The target is an HTH hxlR-type domain-containing protein from Paenibacillaceae.

Target sequence: MPVQPSECPVESVISILSGRWKIPIYRYLFNNNRPVRYSELHRHLPSISKKMLTEQLRELERDGIIERKSYPEPRPRVEYTLTSSGRSMIVFLDQMSDWGQHHNQNKRDEREDII

Starting nanobody, numbered sequentially along the chain: QVQLVESGGGMVQPGGSLRLSCAASGFTSDNYVDAWVRRAPGKGPEWVSTINSTGGPIYYADSVKGRFTISRDNAKNTLYLQMNSLKPEDTALYYCARFEIPPGGNLYENKWYWGQGTQVTVSS

Predicted starting complex, target first:
Amino acid sequence: MPVQPSECPVESVISILSGRWKIPIYRYLFNNNRPVRYSELHRHLPSISKKMLTEQLRELERDGIIERKSYPEPRPRVEYTLTSSGRSMIVFLDQMSDWGQHHNQNKRDEREDII
Amino acid sequence: QVQLVESGGGMVQPGGSLRLSCAASGFTSDNYVDAWVRRAPGKGPEWVSTINSTGGPIYYADSVKGRFTISRDNAKNTLYLQMNSLKPEDTALYYCARFEIPPGGNLYENKWYWGQGTQVTVSS
Repeated sequence: MPVQPSECPVESVISILSGRWKIPIYRYLFNNNRPVRYSELHRHLPSISKKMLTEQLRELERDGIIERKSYPEPRPRVEYTLTSSGRSMIVFLDQMSDWGQHHNQNKRDEREDII
Repeated sequence: QVQLVESGGGMVQPGGSLRLSCAASGFTSDNYVDAWVRRAPGKGPEWVSTINSTGGPIYYADSVKGRFTISRDNAKNTLYLQMNSLKPEDTALYYCARFEIPPGGNLYENKWYWGQGTQVTVSS
């Protein structure tokens, strides 16, 4: 049986956020700052399939980033919100966004120098 | 030039109270979310509470529910955190933050603004 290698804390965070839709779901939930229905997420995340959305939400819930709340009346509904742990991630996500913007600008400038 | 300035931190005994303030200036958007975030010694950031620019909805971390109250004074453009029944585990550097969403803007281009933080120390 192969032995899993020791994990870096950064690699652990990347594993939690791995998935095409993890960051878009996170930002939608954070920016709206309210419980959000499944149908709303599906409608506002362009081109995501229901299968993929369900899988991404399950993984975020498993990892403790979001929580699901069920309401029985008058028809059952399911809503999602960030956990306390999930909300705390915004600090480093903002820093990652700043880095990515600078990185992308540098790549565009280098391409503009080519004849 | 946008600015967030926290005040009201200090030393208190367990069971005591403090009121933190965050004065905002230079902001022009009326669509935003304000937050309190704290960082305890040797720990990562912990979100404490959020409030929308309209005054709601309001959310609290489970660790502070029933003890802390977030509020706004829109006339003074000031965010508050009333902290009651303080515990040693509330010792941290407390930051206010503002998420602005520009009118018609891309959600992925939102800007966070952070204050410098105010220290709260709860000890005997």

All structures and binding effects described here are computed predictions rather than measurements.

Here's the takeaway for I51E with L107Y: predicted binding deteriorates. In the starting binder, Ile51 in CDR2 only grazes target Asn33, and Leu107 in CDR3 only grazes target Arg27 and Tyr28. The variant has no reliable pose, and these light contacts do not reveal which substitution is responsible.

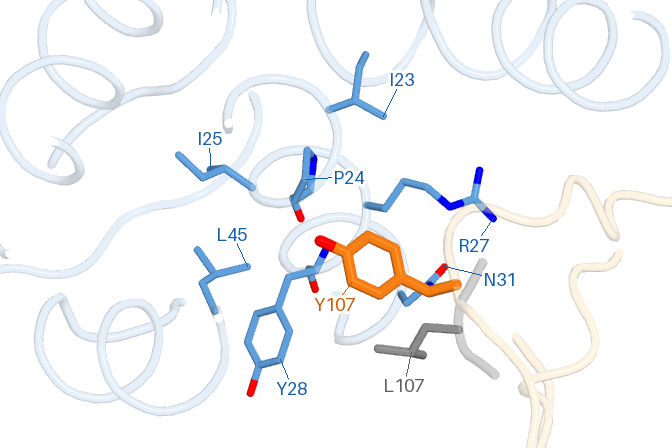
L107Y overlaid on the earlier pose, with the old side chain gray, the new one orange, and target residues including Arg27 and Tyr28 blue. In every panel, a dashed line is a polar contact in that particular model; the text goes by what most predictions agree on, which may be fewer bonds.

Given T50A, binding is expected to diminish. Binder Thr50 in CDR2 hydrogen-bonds to Asn33 in a target loop. Alanine lacks the hydroxyl, so losing that bond is a plausible cause, although the variant cannot be placed with confidence.

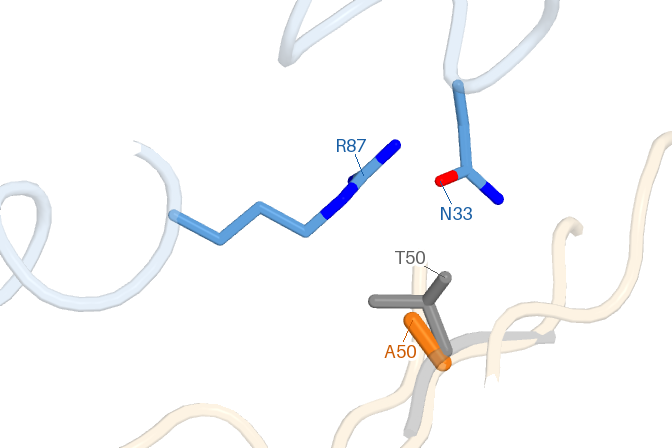
T50A overlaid on the earlier pose, beside target Asn33 and Arg87.

The predicted effect of L107E on binding is detrimental. Glutamate might seem a good partner for target Arg27, which the leucine brushes along with Tyr28, but no dependable pose emerges. Such slight starting contacts leave the loss unexplained.

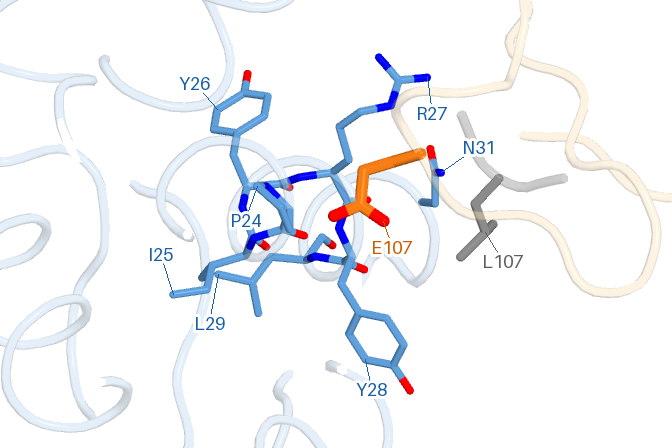
L107E on the earlier pose, near target Arg27 and Tyr28.

With T50L, the binder is predicted to hold the target less strongly, and its placement becomes uncertain. Leucine, like alanine, cannot reproduce threonine's side-chain hydrogen bonding. Losses with both a smaller and a larger nonpolar residue suggest that the link to target Asn33 matters.

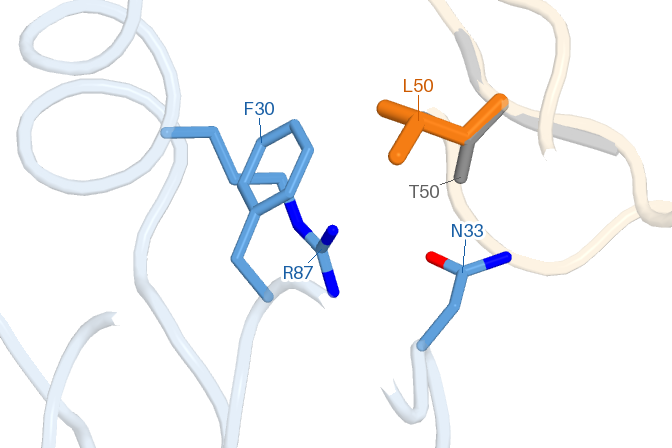
T50L on the earlier pose, with target Phe30, Asn33 and Arg87.

Relative to the best design so far, still the starting sequence, P57L is predicted to bind worse. Binder Pro57 in CDR2 rests against target Arg34. Leucine changes that surface and frees the backbone from proline's ring, but without a trustworthy pose neither effect can be singled out.

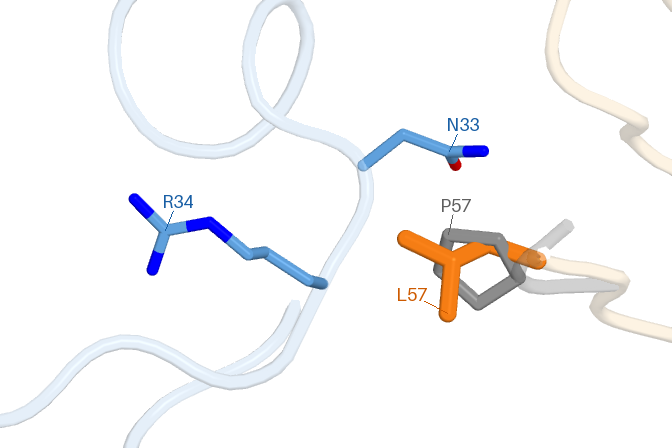
P57L on the earlier pose, beside target Asn33 and Arg34.

Predicted affinity for the variant with V33Q and L107Q goes down. Binder Val33 in CDR1 sits against target Asn33, while binder Leu107 skims target Arg27 and Tyr28. Both nonpolar side chains become longer and polar. The new arrangement is uncertain, and either substitution could carry the cost.

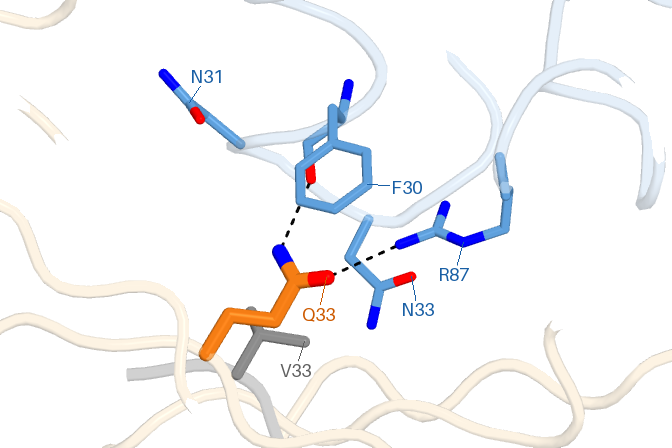
V33Q with target Phe30, Asn31, Asn33 and Arg87.

For F99M, the takeaway is that modelled binding deteriorates. Binder Phe99 in CDR3 lies against target Phe30 and Ile90, a hydrophobic patch formed by helical residues. Flexible methionine may cover it less well than a flat aromatic ring, though there is no reliable pose to confirm this.

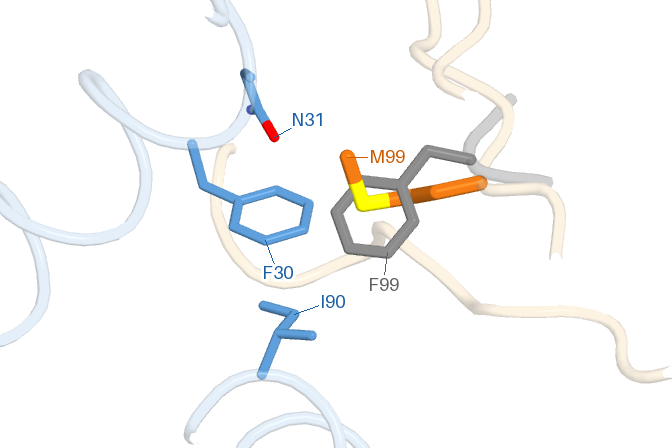
F99M with target Phe30, Asn31 and Ile90.

Given N52S, weaker binding is expected. Binder Asn52 in CDR2 also hydrogen-bonds to target Asn33. Serine is still polar but may be too short to reach, an inference that the variant's uncertain placement leaves open.

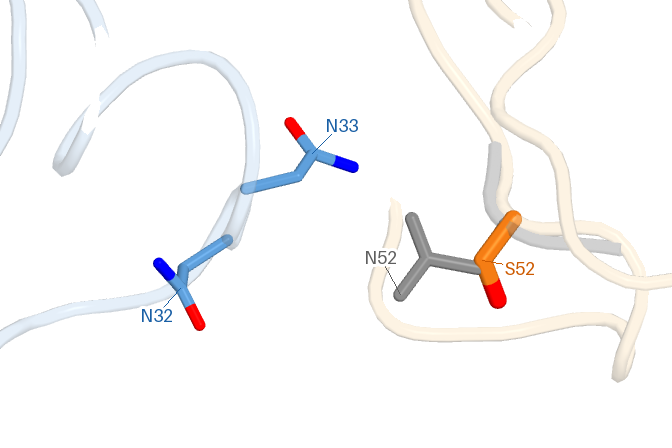
N52S on the earlier pose, beside target Asn32 and Asn33.

The computed effect of F99I with W112S is roughly neutral. Binder Ile99 keeps phenylalanine's contact with target Phe30 but loses Ile90. Further along CDR3, Trp112 covers target Phe30, Ile90 and Asp94, whereas Ser112 touches and hydrogen-bonds to Asp94. Binder Trp47 now reaches target Phe30 and Ile90, and binder Leu107 meets target Pro24. Gains and losses may offset each other, and the pair is not carried forward.

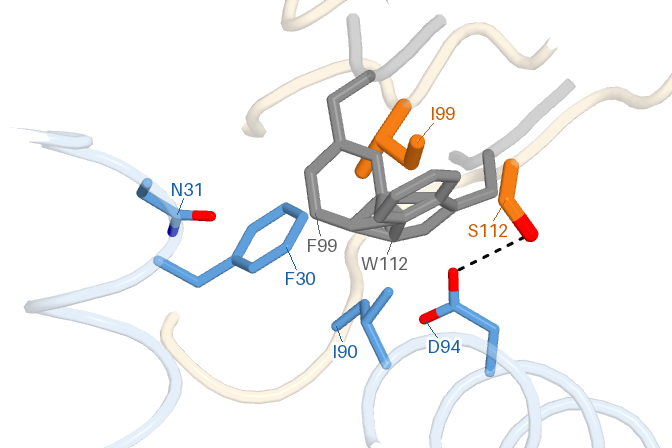
F99I and W112S with target Phe30, Ile90 and Asp94.

If the binder carries N52F and Y59G, it is predicted to bind less strongly. Both original CDR2 residues engage target Asn33, Asn52 through a hydrogen bond and Tyr59 through packing. The substitutions remove an amide at one site and the whole side chain at the other. Either could hurt, and no convincing pose results.

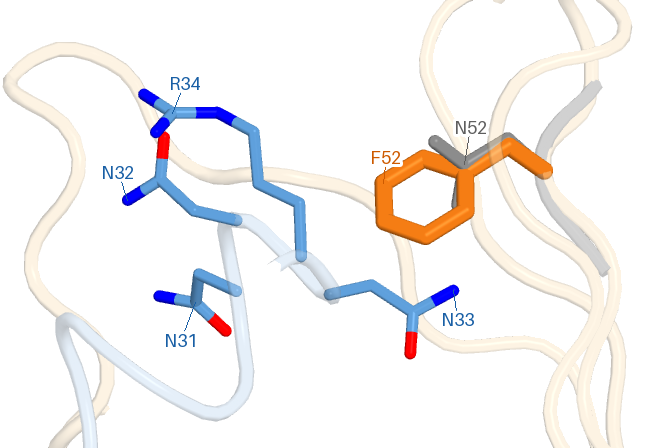
N52F on the earlier pose, near target Asn33 and Arg34.

Compared with the best design so far, T50N with N110Y is expected to bind worse. Binder Thr50 bonds to target Asn33, while Asn110 in CDR3 makes only glancing contact with target Arg27. The variant's placement is unresolved. The loss fits a preference for threonine at position 50, but the tyrosine may also contribute.

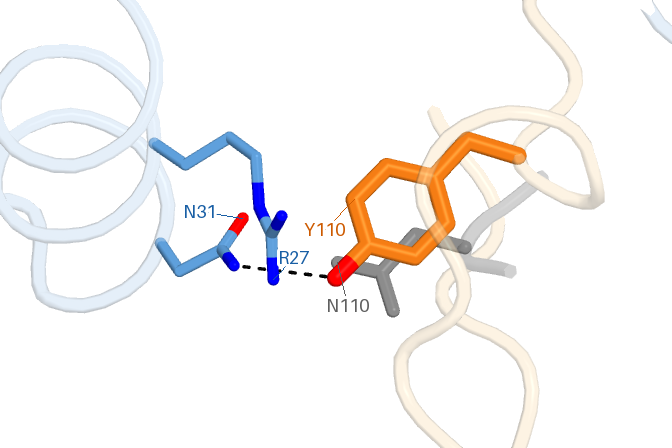
N110Y with target Arg27 and Asn31.

Predicted affinity falls for P57R. Replacing the proline that lies against target Arg34 could bring two positive charges together. However, the pose is unreliable and uncharged leucine also loses here, so repulsion is at most part of the explanation.

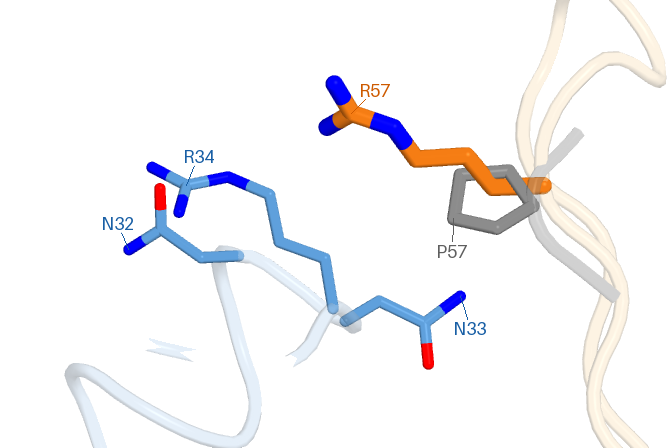
P57R on the earlier pose, beside target Asn33 and Arg34.

The takeaway for W112S alone is that predicted binding improves greatly. The bulky tryptophan's contacts with target Phe30, Ile90 and Asp94 give way to a serine hydrogen bond to Asp94. Binder Val33 and Thr50 gain contact with target Phe30, and binder Phe99 with target Asp94, although framework Trp114 leaves target Val91. The smaller residue plausibly lets its neighbors settle closer.

This variant becomes the best design so far. Since the same substitution paired with F99I gives no clear gain, isoleucine at position 99 appears to cancel the benefit.

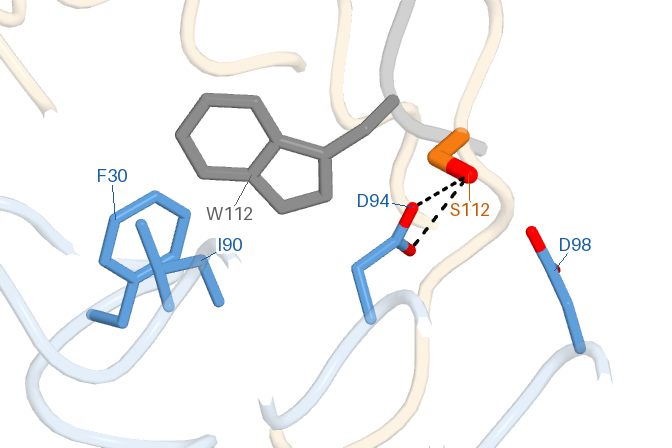
W112S with target Phe30, Ile90, Asp94 and Asp98.

Given P57Y and N110W on top of W112S, binding is expected to improve. Binder Tyr57 retains the backbone hydrogen bond to target Asn33 and the Arg34 contact that proline makes in this background, and extends to target Pro35. Binder Asn110, by now hydrogen-bonded to target Arg27 and Asn31, becomes a tryptophan that lies against target Arg27, Ile90, Leu93 and Asp94 and hydrogen-bonds to Asp94. An indole suits this mixed surface, offering a broad nonpolar face and an NH donor.

Backbone hydrogen bonds also appear between binder Tyr60 and target Ser84, and between binder Tyr108 and target Arg27. Binder Val33 and Tyr108 lose their respective contacts with target Phe30 and Tyr28. Both substitutions are carried forward, and neither can be credited separately.

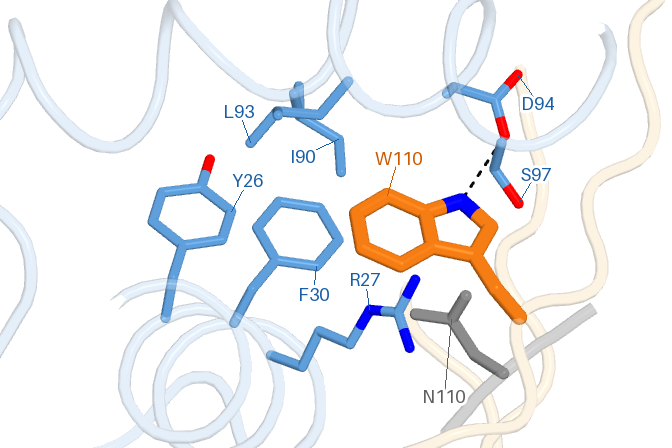
N110W with target Arg27, Ile90, Leu93 and Asp94.

The predicted effect of Y57R with W110L is strongly detrimental, with no credible pose. Arginine replaces the ring against target Arg34 and Pro35 with a positive charge. Leucine offers less surface than tryptophan to target Ile90 and Leu93, and no side-chain donor for Asp94. Either change could account for the drop, and both aromatic residues stay.

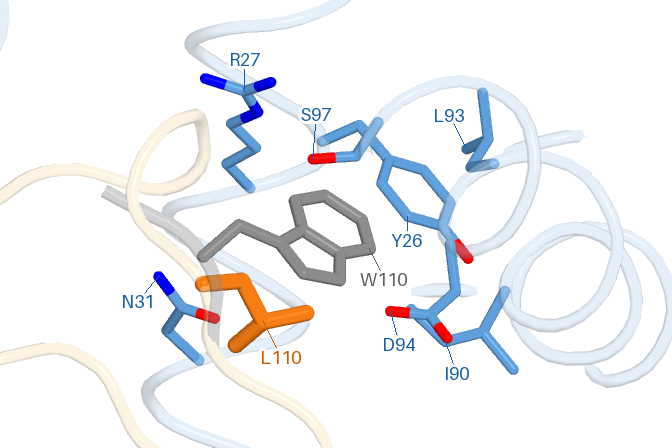
W110L on the earlier pose, near target Arg27, Ile90, Leu93 and Asp94.

With G105Y, the binder is predicted to bind about as strongly. Neither glycine nor tyrosine at this CDR3 position makes a lasting contact with the target, which probably explains the indifference. Gly105 is retained.

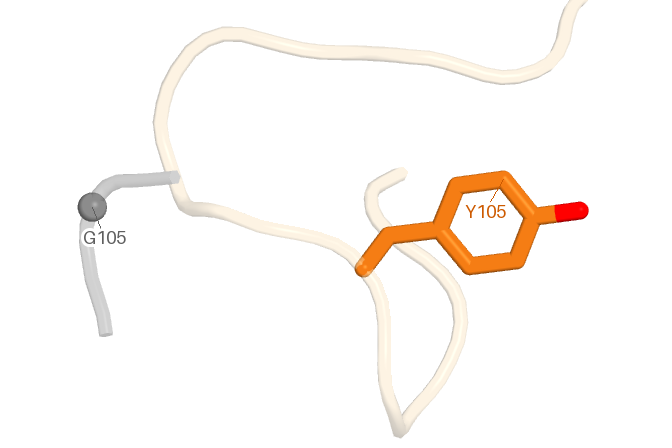
G105Y with the old binder overlaid on the new pose and no target residue close enough to draw.

Relative to the best design so far, F99Y with L107G is predicted to bind about the same. Binder Tyr99 preserves phenylalanine's contacts with target Phe30, Ile90 and Asp94. Binder Leu107 now leans on target Tyr28, whereas glycine only skims that region, and binder Tyr108 takes up the contact. Binder Trp110 gains packing against target Asn31 but loses it against Asp94, which also loses its hydrogen bond from binder Trp114. These exchanges appear to balance, and the pair is not kept.

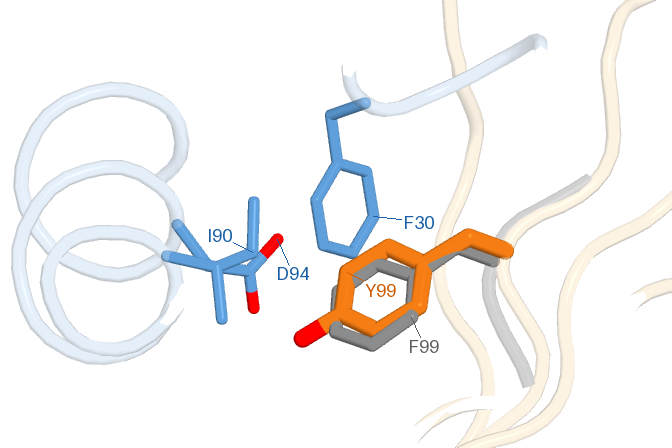
F99Y with target Phe30, Ile90 and Asp94.

The best design overall carries P57Y, N110W and W112S. It is predicted to bind far better than the starting sequence, with moderate confidence in the modelled interface.

Final sequence: QVQLVESGGGMVQPGGSLRLSCAASGFTSDNYVDAWVRRAPGKGPEWVSTINSTGGYIYYADSVKGRFTISRDNAKNTLYLQMNSLKPEDTALYYCARFEIPPGGNLYEWKSYWGQGTQVTVSS

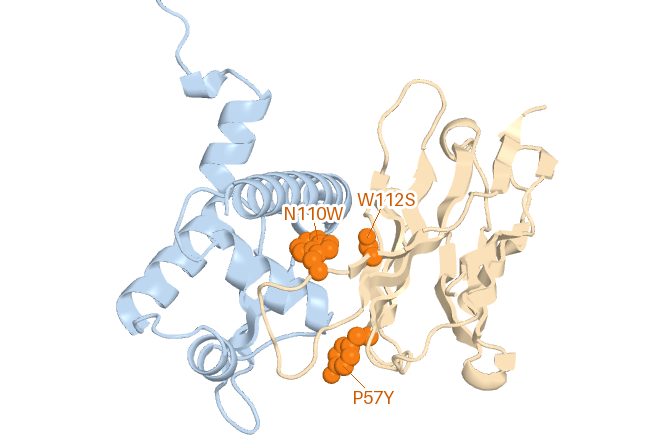
The whole final complex, with the target pale blue, the binder pale orange, and the side chains from P57Y, N110W and W112S as orange spheres.

The predictions favor aromatic coverage of the target's helical patch at Phe30, Ile90 and Leu93, with hydrogen-bond donors around target Asp94. In the binder, that means phenylalanine or possibly tyrosine at 99, tryptophan at 110, and a small polar serine at 112, the clearest individual gain. At the target's Asn33 to Pro35 loop, they favor binder Thr50 for hydrogen bonding, with Val33, Tyr57 and Tyr59 for packing. Tyr57 and Trp110 are supported only as a pair. Framework Val37, Pro45 and Trp47 cover the target helix from Ser84 to Val91, though alternatives there are untested.

The predictions disfavor tryptophan at binder position 112, methionine or isoleucine at 99, alanine or leucine at 50, serine at 52, leucine or arginine at 57, and glutamate at 107. Added bulk at 105, away from the target, brings no predicted benefit.